Mutating a minibinder against the probable endopeptidase Spr

The target is the probable endopeptidase Spr from Gammaproteobacteria.

Target sequence: MRLRHLIAVALLLVLAGCSSHRAPPPSGKLSDPIYVLAQLKEQHRTWHGAPYRYGGMSRSGVDCSGFVLLTFQDRFNINLPRTTRQQANIGSPVSRTELMPGDLVFFKTGRGENGLHVGIYDADGNFLHASTSKGVMTSSLDSPYWKSAYWQSRRL

Starting binder sequence: SDILSDEQKEILFDAMEKLPDVYDDVEAKAKKAKKAGDPKLKKYEEILAVLTGIFTVGFQFRN

The two are predicted to dock like this:
């Protein structure tokens, strides 16, 4: 293979790589961010004060992936897998600067389910989640704790 | 890493999980001190920097 062919192959790989950096738009019931924000606000209101419980799936106790699963099932009629690790592999990757309401945000906290944590992006750098220490609440991606724990994000 | 034992990591991550409330309280005090010209502002900023460092370094020991 001569130098000209290596250059052409390299250029094709660069172009393919650049196109893979853009997340697809949200789909279905997630495509209207005003609707999604209204649903997340109502979910937060109805789940206010719900404590964290490993393996929990109710307002008397819920874990991070359980809260995400129940929210998507009840608010968006979308079935998600049960565990944080499984949820971290669904949909398309999305960069932190491209986050939209309803995107999933993932963290490595060393707490909870195998040290992993998940929440639902809201707006203005905020996300709704079942905190291991405080239960269902809104937190900020810009806070140093969550910024330092941040892993990846996914769009359904 | 073998720098910290599993027990030491658990203690570290447990403590780190509780520190965001301290951070938020001190940050609110720093904002008020800045608006008021309060000389305590510098001390609050030092505490915030220490807490940020604890999170940054501490999470390097996660799995």
């Amino acid at each position: 293979m001569r130098l000209r062919h290596l250059i052409a192959v390299a250029l094709l790989l660069v172009l393919a790589g650049c196109s893979s950096h853009r997340a697809p738009p949200p789909s279905g019931k997630l495509s209207d961010p005003i609707y999604v924000l209204a649903q997340l606000k109502e979910q937060h209101r109805t789940w206010h004060g719900a404590p964290y419980r490993y393996g929990g799936m109710s307002r008397s106790g819920v874990d991070c992936s359980g809260f995400v699963l129940l929210t998507f099932q009840d608010r968006f009629n979308i079935n998600l897998p049960r565990t944080t690790r499984q949820q971290a592999n669904i949909g398309s990757p999305v960069s932190r600067t491209e986050l939209m309401p309803g995107d999933l945000v993932f963290f490595k906290t060393g707490r909870g389910e195998n040290g992993l944590h998940v929440g639902i992006y809201d707006a203005d750098g905020n996300f709704l989640h079942a905190s291991t220490s405080k239960g269902v609440m809104t937190s900020s991606l810009d806070s140093p704790y969550w910024k330092s724990a941040y892993w990846q994000s996914r769009r359904l | 890493s073998d720098i910290l034992s599993d027990e030491q990591k658990e203690i570290l991550f447990d403590a780190m999980e509780k520190l965001p409330d301290v951070y938020d309280d001190v940050e609110a005090k720093a904002k008020k001190a800045k608006k008021a010209g309060d000389p305590k502002l510098k001390k609050y900023e030092e505490i915030l920097a220490v807490l940020t460092g604890i999170f940054t370094v501490g999470f390097q020991f996660r799995n």

All structures and binding effects here are predictions from computer-modelled interfaces, not measurements.

What does Met16→Lys + Glu17→Arg + Phe55→Pro do to the binder? It gives a large predicted loss, and the model cannot place the binder reliably. In the parent sequence, Met16 grazes the target's Tyr145, Glu17 forms a salt bridge with its Arg111 and hydrogen bonds to Thr132 and the Ser133 backbone, and Phe55 rests on its Pro144 and Tyr145. Charge reversal beside Arg111 and a proline in the binder's second helix are both plausible causes.

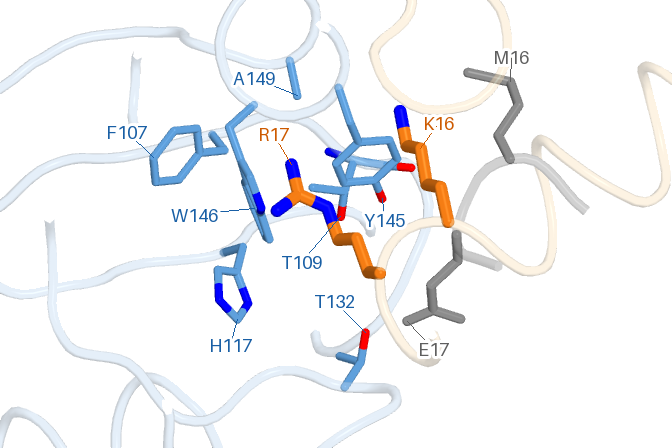
Glu17→Arg and Met16→Lys laid onto the parent's pose near the target's Thr132, Tyr145 and Trp146, with old side chains gray, new ones orange and target residues blue. Dashes in these pictures mark polar contacts in a single prediction; the text goes by what most predictions agree on, which may be fewer bonds.

How does Val26→Ile fare? Predicted binding is essentially unchanged, and the parent sequence stays. Neither side chain makes steady contact with the target from this spot in the first helix.

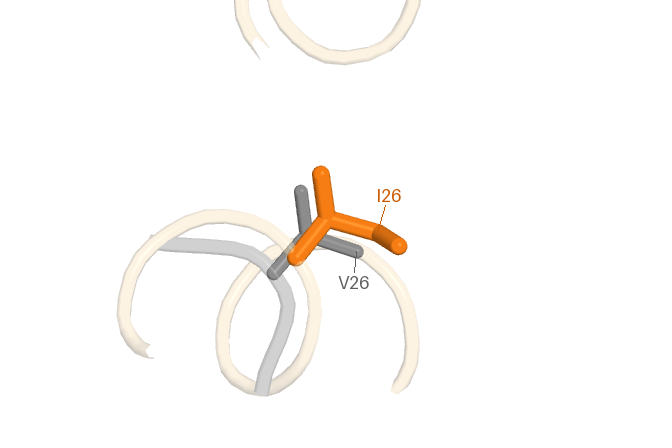
Val26→Ile, with no target residue close enough to draw.

What about Phe59→Tyr? It is predicted to destabilize the complex severely. Phe59, in the second helix, nestles against the target's Thr109, Tyr145, Ser148 and Ala149, while the tyrosine design finds no dependable pose. The site may lack room, or a hydrogen-bond partner, for the added hydroxyl.

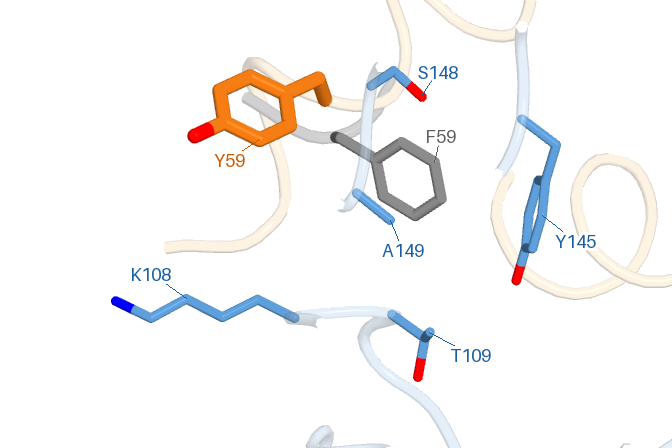
Phe59→Tyr beside the target's Thr109, Tyr145, Ser148 and Ala149.

What happens with Met16→Phe? The predicted loss is large, with no convincing binding mode left. Met16 only brushes the target's Tyr145, so its contacts do little to explain this, though a rigid ring may fit poorly where a flexible chain sat.

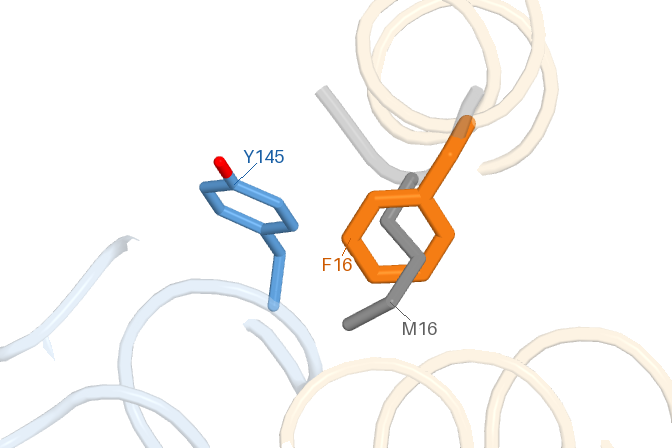
Met16→Phe near the target's Tyr145.

How does the complex respond to Glu10→Gln + Glu17→His + Phe59→Met? The trio is predicted to impair binding badly and leaves the pose uncertain. Both glutamates in the parent sequence form salt bridges with the target's Arg111, which their largely neutral replacements cannot reproduce, and methionine lacks Phe59's flat packing surface. Their effects cannot be separated here.

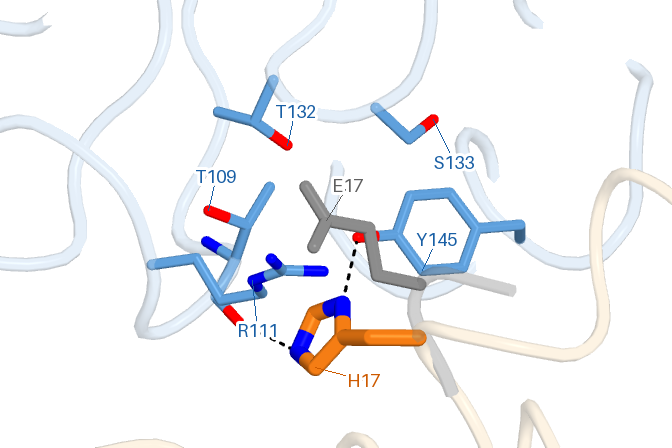
Glu17→His near the target's Arg111, Thr132 and Ser133.

What comes of Ile11→Ala + Leu48→Lys + Asn63→Asp? This is a predicted gain, and the design becomes the parent sequence, carrying all three mutations forward. Binder positions 11 and 48 make no steady target contact before or after. At the binder's C-terminus, Asn63 makes none either, but Asp63 forms a salt bridge with the target's Lys108. That pairing is a likely contributor, although it is not tested alone.

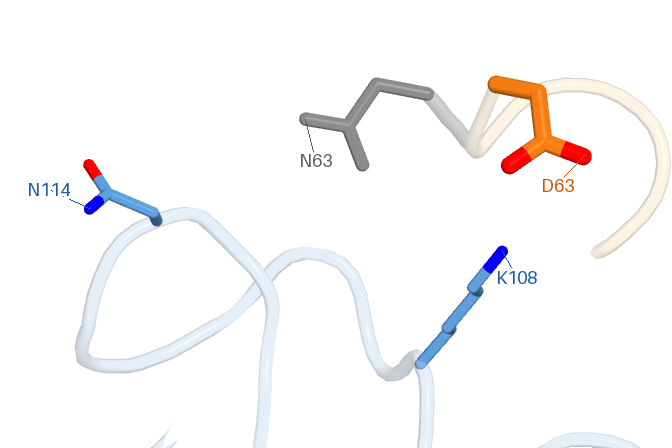
Asn63→Asp near the target's Lys108 and Asn114.

Where does Phe13→Met + Asp14→Ile + Met16→Ile lead? To a large predicted loss, without a trustworthy pose. In the parent sequence, Phe13 lies against the target's Gly110 and Arg111, Asp14 pairs with that arginine, and Met16 skims the target's Tyr145. Losing the ring and the charge could each matter, as could adding β-branched residues, which suit helices less well than methionine.

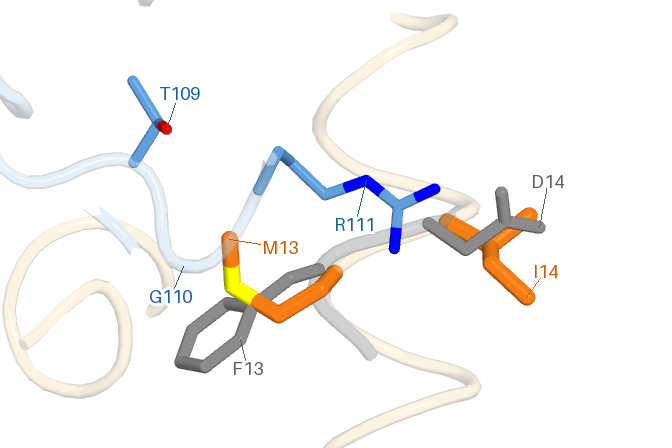
Phe13→Met and Asp14→Ile laid onto the parent's pose beside the target's Thr109, Gly110 and Arg111.

What is the effect of Phe59→Gln? It is predicted to impair binding sharply, and the binder's placement becomes unclear. A flexible, polar amide is probably a poor substitute for the ring that fills the space by the target's Tyr145 and Ala149.

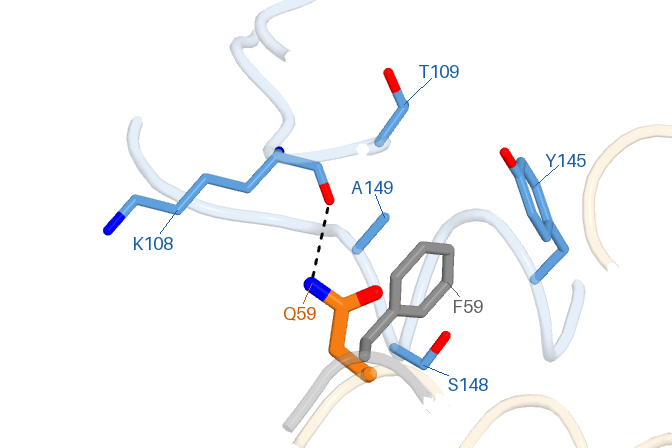
Phe59→Gln among the target's Thr109, Tyr145, Ser148 and Ala149.

How does Glu17→Asp + Gly53→Ala + Thr56→Lys compare? It is predicted to destabilize the complex greatly. Asp17 keeps the salt bridge to the target's Arg111 but loses Glu17's packing against Arg111 and Ser133 and its hydrogen bond to Thr132. Binder position 53 stays out of contact, and position 56 still only grazes the target's Ser148. Elsewhere, the binder's Asp14 stops packing against Arg111, and its Arg62 lets go of the Ser148 backbone. Reach may matter as well as charge at position 17, though the other mutations could share responsibility.

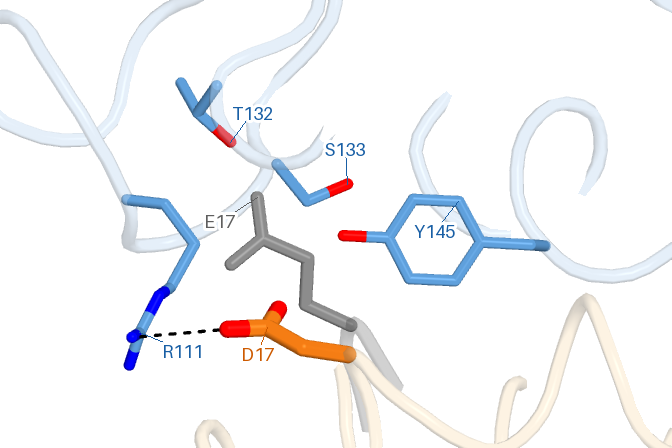
Glu17→Asp near the target's Arg111, Thr132 and Ser133.

What follows from Phe13→Glu + Pro20→Phe + Thr52→Val? A large predicted loss, with no settled pose. All three positions pack against the target in the parent sequence: Phe13 at Gly110 and Arg111, Pro20 at Tyr145, and Thr52 at Pro144. The design trades a ring for a charge, adds bulk and removes a hydroxyl all at once, so the cause stays open.

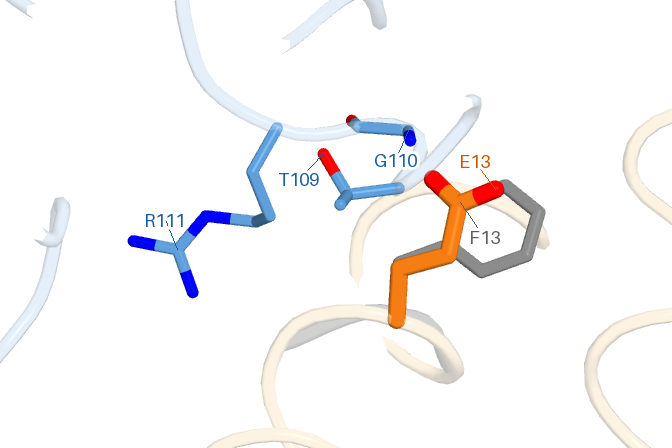
Phe13→Glu beside the target's Thr109, Gly110 and Arg111.

What does Phe59→Tyr do in the current parent sequence? Again it brings a large predicted loss and an unreliable pose. The mutations gained since the earlier attempt evidently do not help a hydroxyl fit among the target's Thr109, Tyr145, Ser148 and Ala149.

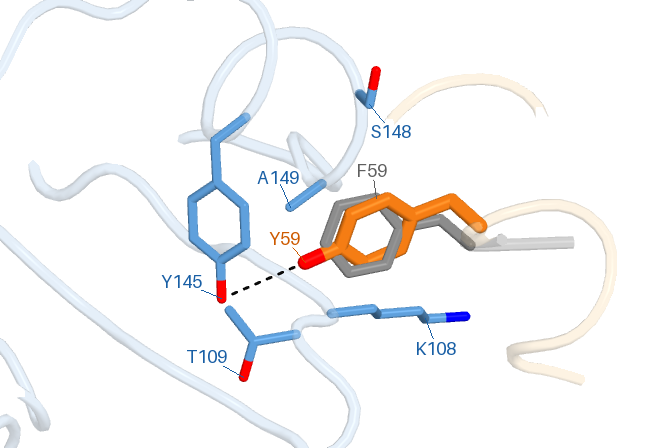
Phe59→Tyr near the target's Lys108, Thr109, Tyr145, Ser148 and Ala149.

And Glu17→Pro? It is predicted to impair binding severely, leaving the model unsure where the binder sits. Proline can replace neither the salt bridge to the target's Arg111 nor the hydrogen bond to its Thr132, and it may also distort the first helix.

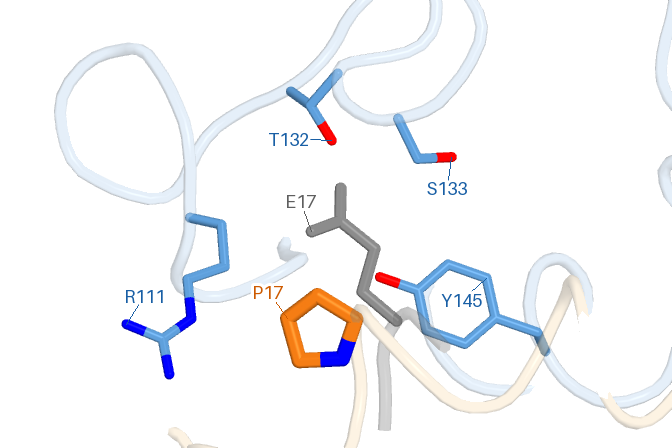
Glu17→Pro near the target's Arg111, Thr132 and Ser133.

How does Glu10→Leu + Phe13→His + Arg62→Gln turn out? The predicted loss is large, although many contacts survive. Glu10 only brushes the target's Arg111 in this parent sequence, and Leu10 is similarly peripheral. His13 packs against the target's Gly110 and Arg111 as Phe13 does. Gln62 keeps Arg62's packing and backbone hydrogen bond at the target's Lys108, but loses those to the Ser148 and Ala149 backbone. Arginine's longer reach and extra hydrogen-bond donors may be important, though this design does not isolate them.

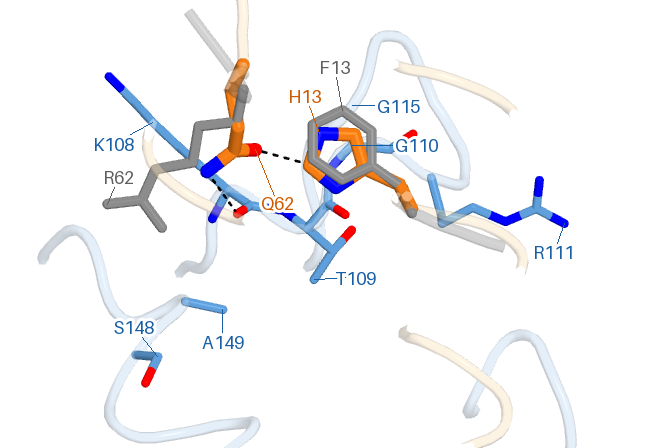
Arg62→Gln and Phe13→His near the target's Lys108, Gly110, Arg111, Ser148 and Ala149.

What happens with Phe13→Tyr + Asp14→Trp + Phe55→Val? The set is predicted to destabilize the complex heavily, and no clear pose emerges. Tyr13 adds a hydroxyl to the ring by the target's Gly110, Trp14 removes a charged partner of its Arg111, and Val55 offers much less surface to its Pro144 and Tyr145. Any of these could contribute.

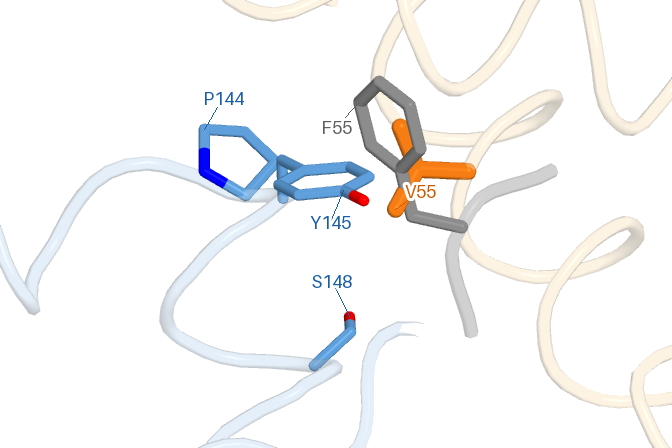
Phe55→Val beside the target's Pro144, Tyr145 and Ser148.

What does Phe55→Tyr do on its own? It gives a large predicted loss. Tyr55 still rests on the target's Pro144 and Tyr145, so the contacts do not explain the result. One possibility is that the hydroxyl is costly to bury on this nonpolar patch.

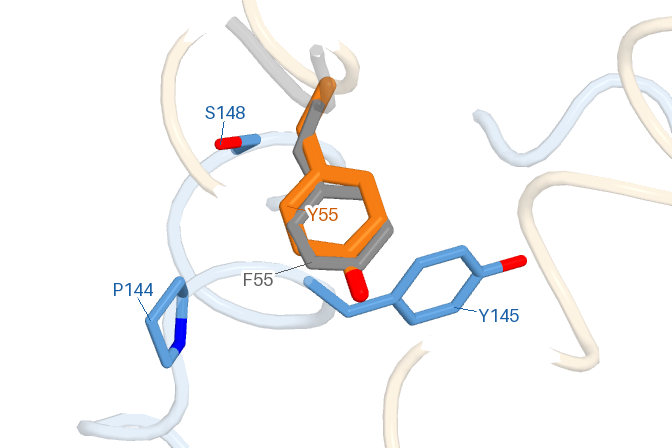
Phe55→Tyr beside the target's Pro144, Tyr145 and Ser148.

How does Asp14→Glu + Pro20→Ile + Phe59→Glu fare? It is predicted to impair binding greatly, with the pose left in doubt. Glu14 retains the charge that pairs with the target's Arg111, and Ile20 keeps a nonpolar side chain where Pro20 meets its Tyr145. Glu59 puts a charge in place of a well-packed ring, making it the leading suspect given the single mutations there.

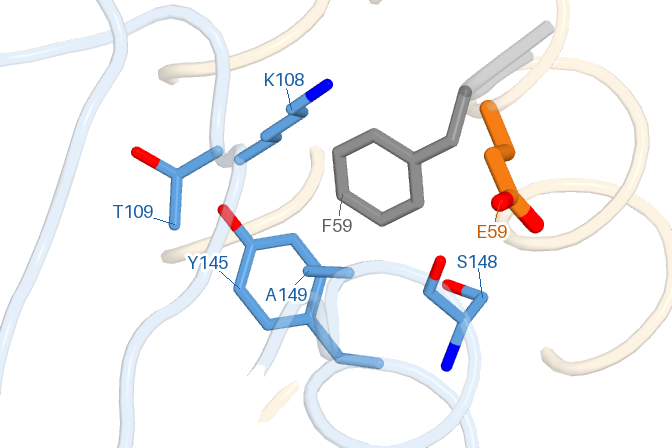
Phe59→Glu among the target's Thr109, Tyr145, Ser148 and Ala149.

What does Pro20→Leu do on its own? It gives a large predicted gain and becomes the parent sequence. Pro20 packs against the target's Tyr145, while Leu20 also reaches its Trp146. The binder's Asp21 now packs against the target's Lys134 and Asp24 gains a salt bridge to it, although Phe13 loses its packing with the target's Arg111. Leucine probably fills this aromatic site better, and removing proline may regularize the first helix. The Phe20 and Ile20 designs also remove proline, but their other mutations could mask any benefit.

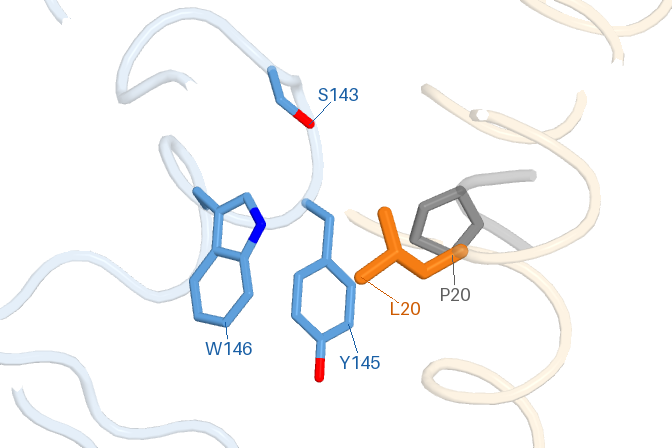
Pro20→Leu near the target's Ser143, Tyr145 and Trp146.

The best design overall combines Ile11→Ala + Pro20→Leu + Leu48→Lys + Asn63→Asp. It shows a large predicted gain over the start, with a confidently modelled interface.

Final binder sequence: SDILSDEQKEALFDAMEKLLDVYDDVEAKAKKAKKAGDPKLKKYEEIKAVLTGIFTVGFQFRD

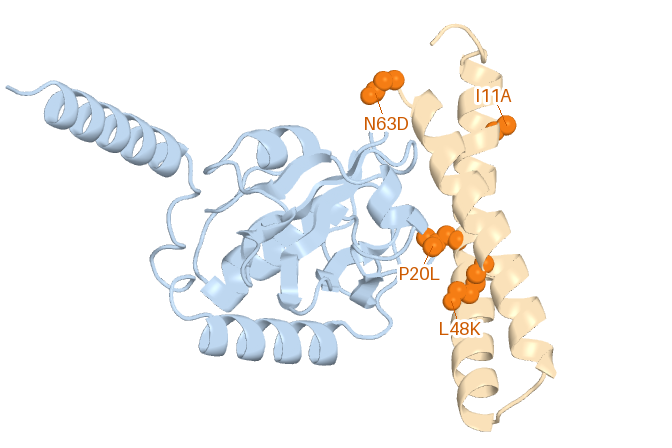
The final complex, with the target pale blue, the binder pale orange and side chains that differ from the start as orange spheres.

The predictions favor a binder that covers the target's Pro144, Tyr145, Trp146 and Ala149 with well-fitted nonpolar side chains: leucine at position 20 and phenylalanine at 55 and 59. The binder's Tyr23 and Thr52 also lean on Pro144, and its Phe13 covers the target's Gly110.

Around that core, the models favor acids facing the target's basic residues: Asp14 and the longer Glu17 at Arg111, and Asp21 and Asp24 at Lys134. The binder's Arg62 supplies hydrogen bonds to the backbone of the target's Lys108, Ser148 and Ala149. An acid at binder position 63 may help, but its salt bridge is not among the final model's steady contacts.

The predictions argue against tyrosine at binder position 55 or 59, glutamine at 59, phenylalanine at 16 and proline at 17. Every design that alters Phe13, Asp14 or Arg62 also shows a predicted loss, but always alongside other mutations, so the case for keeping those is less direct.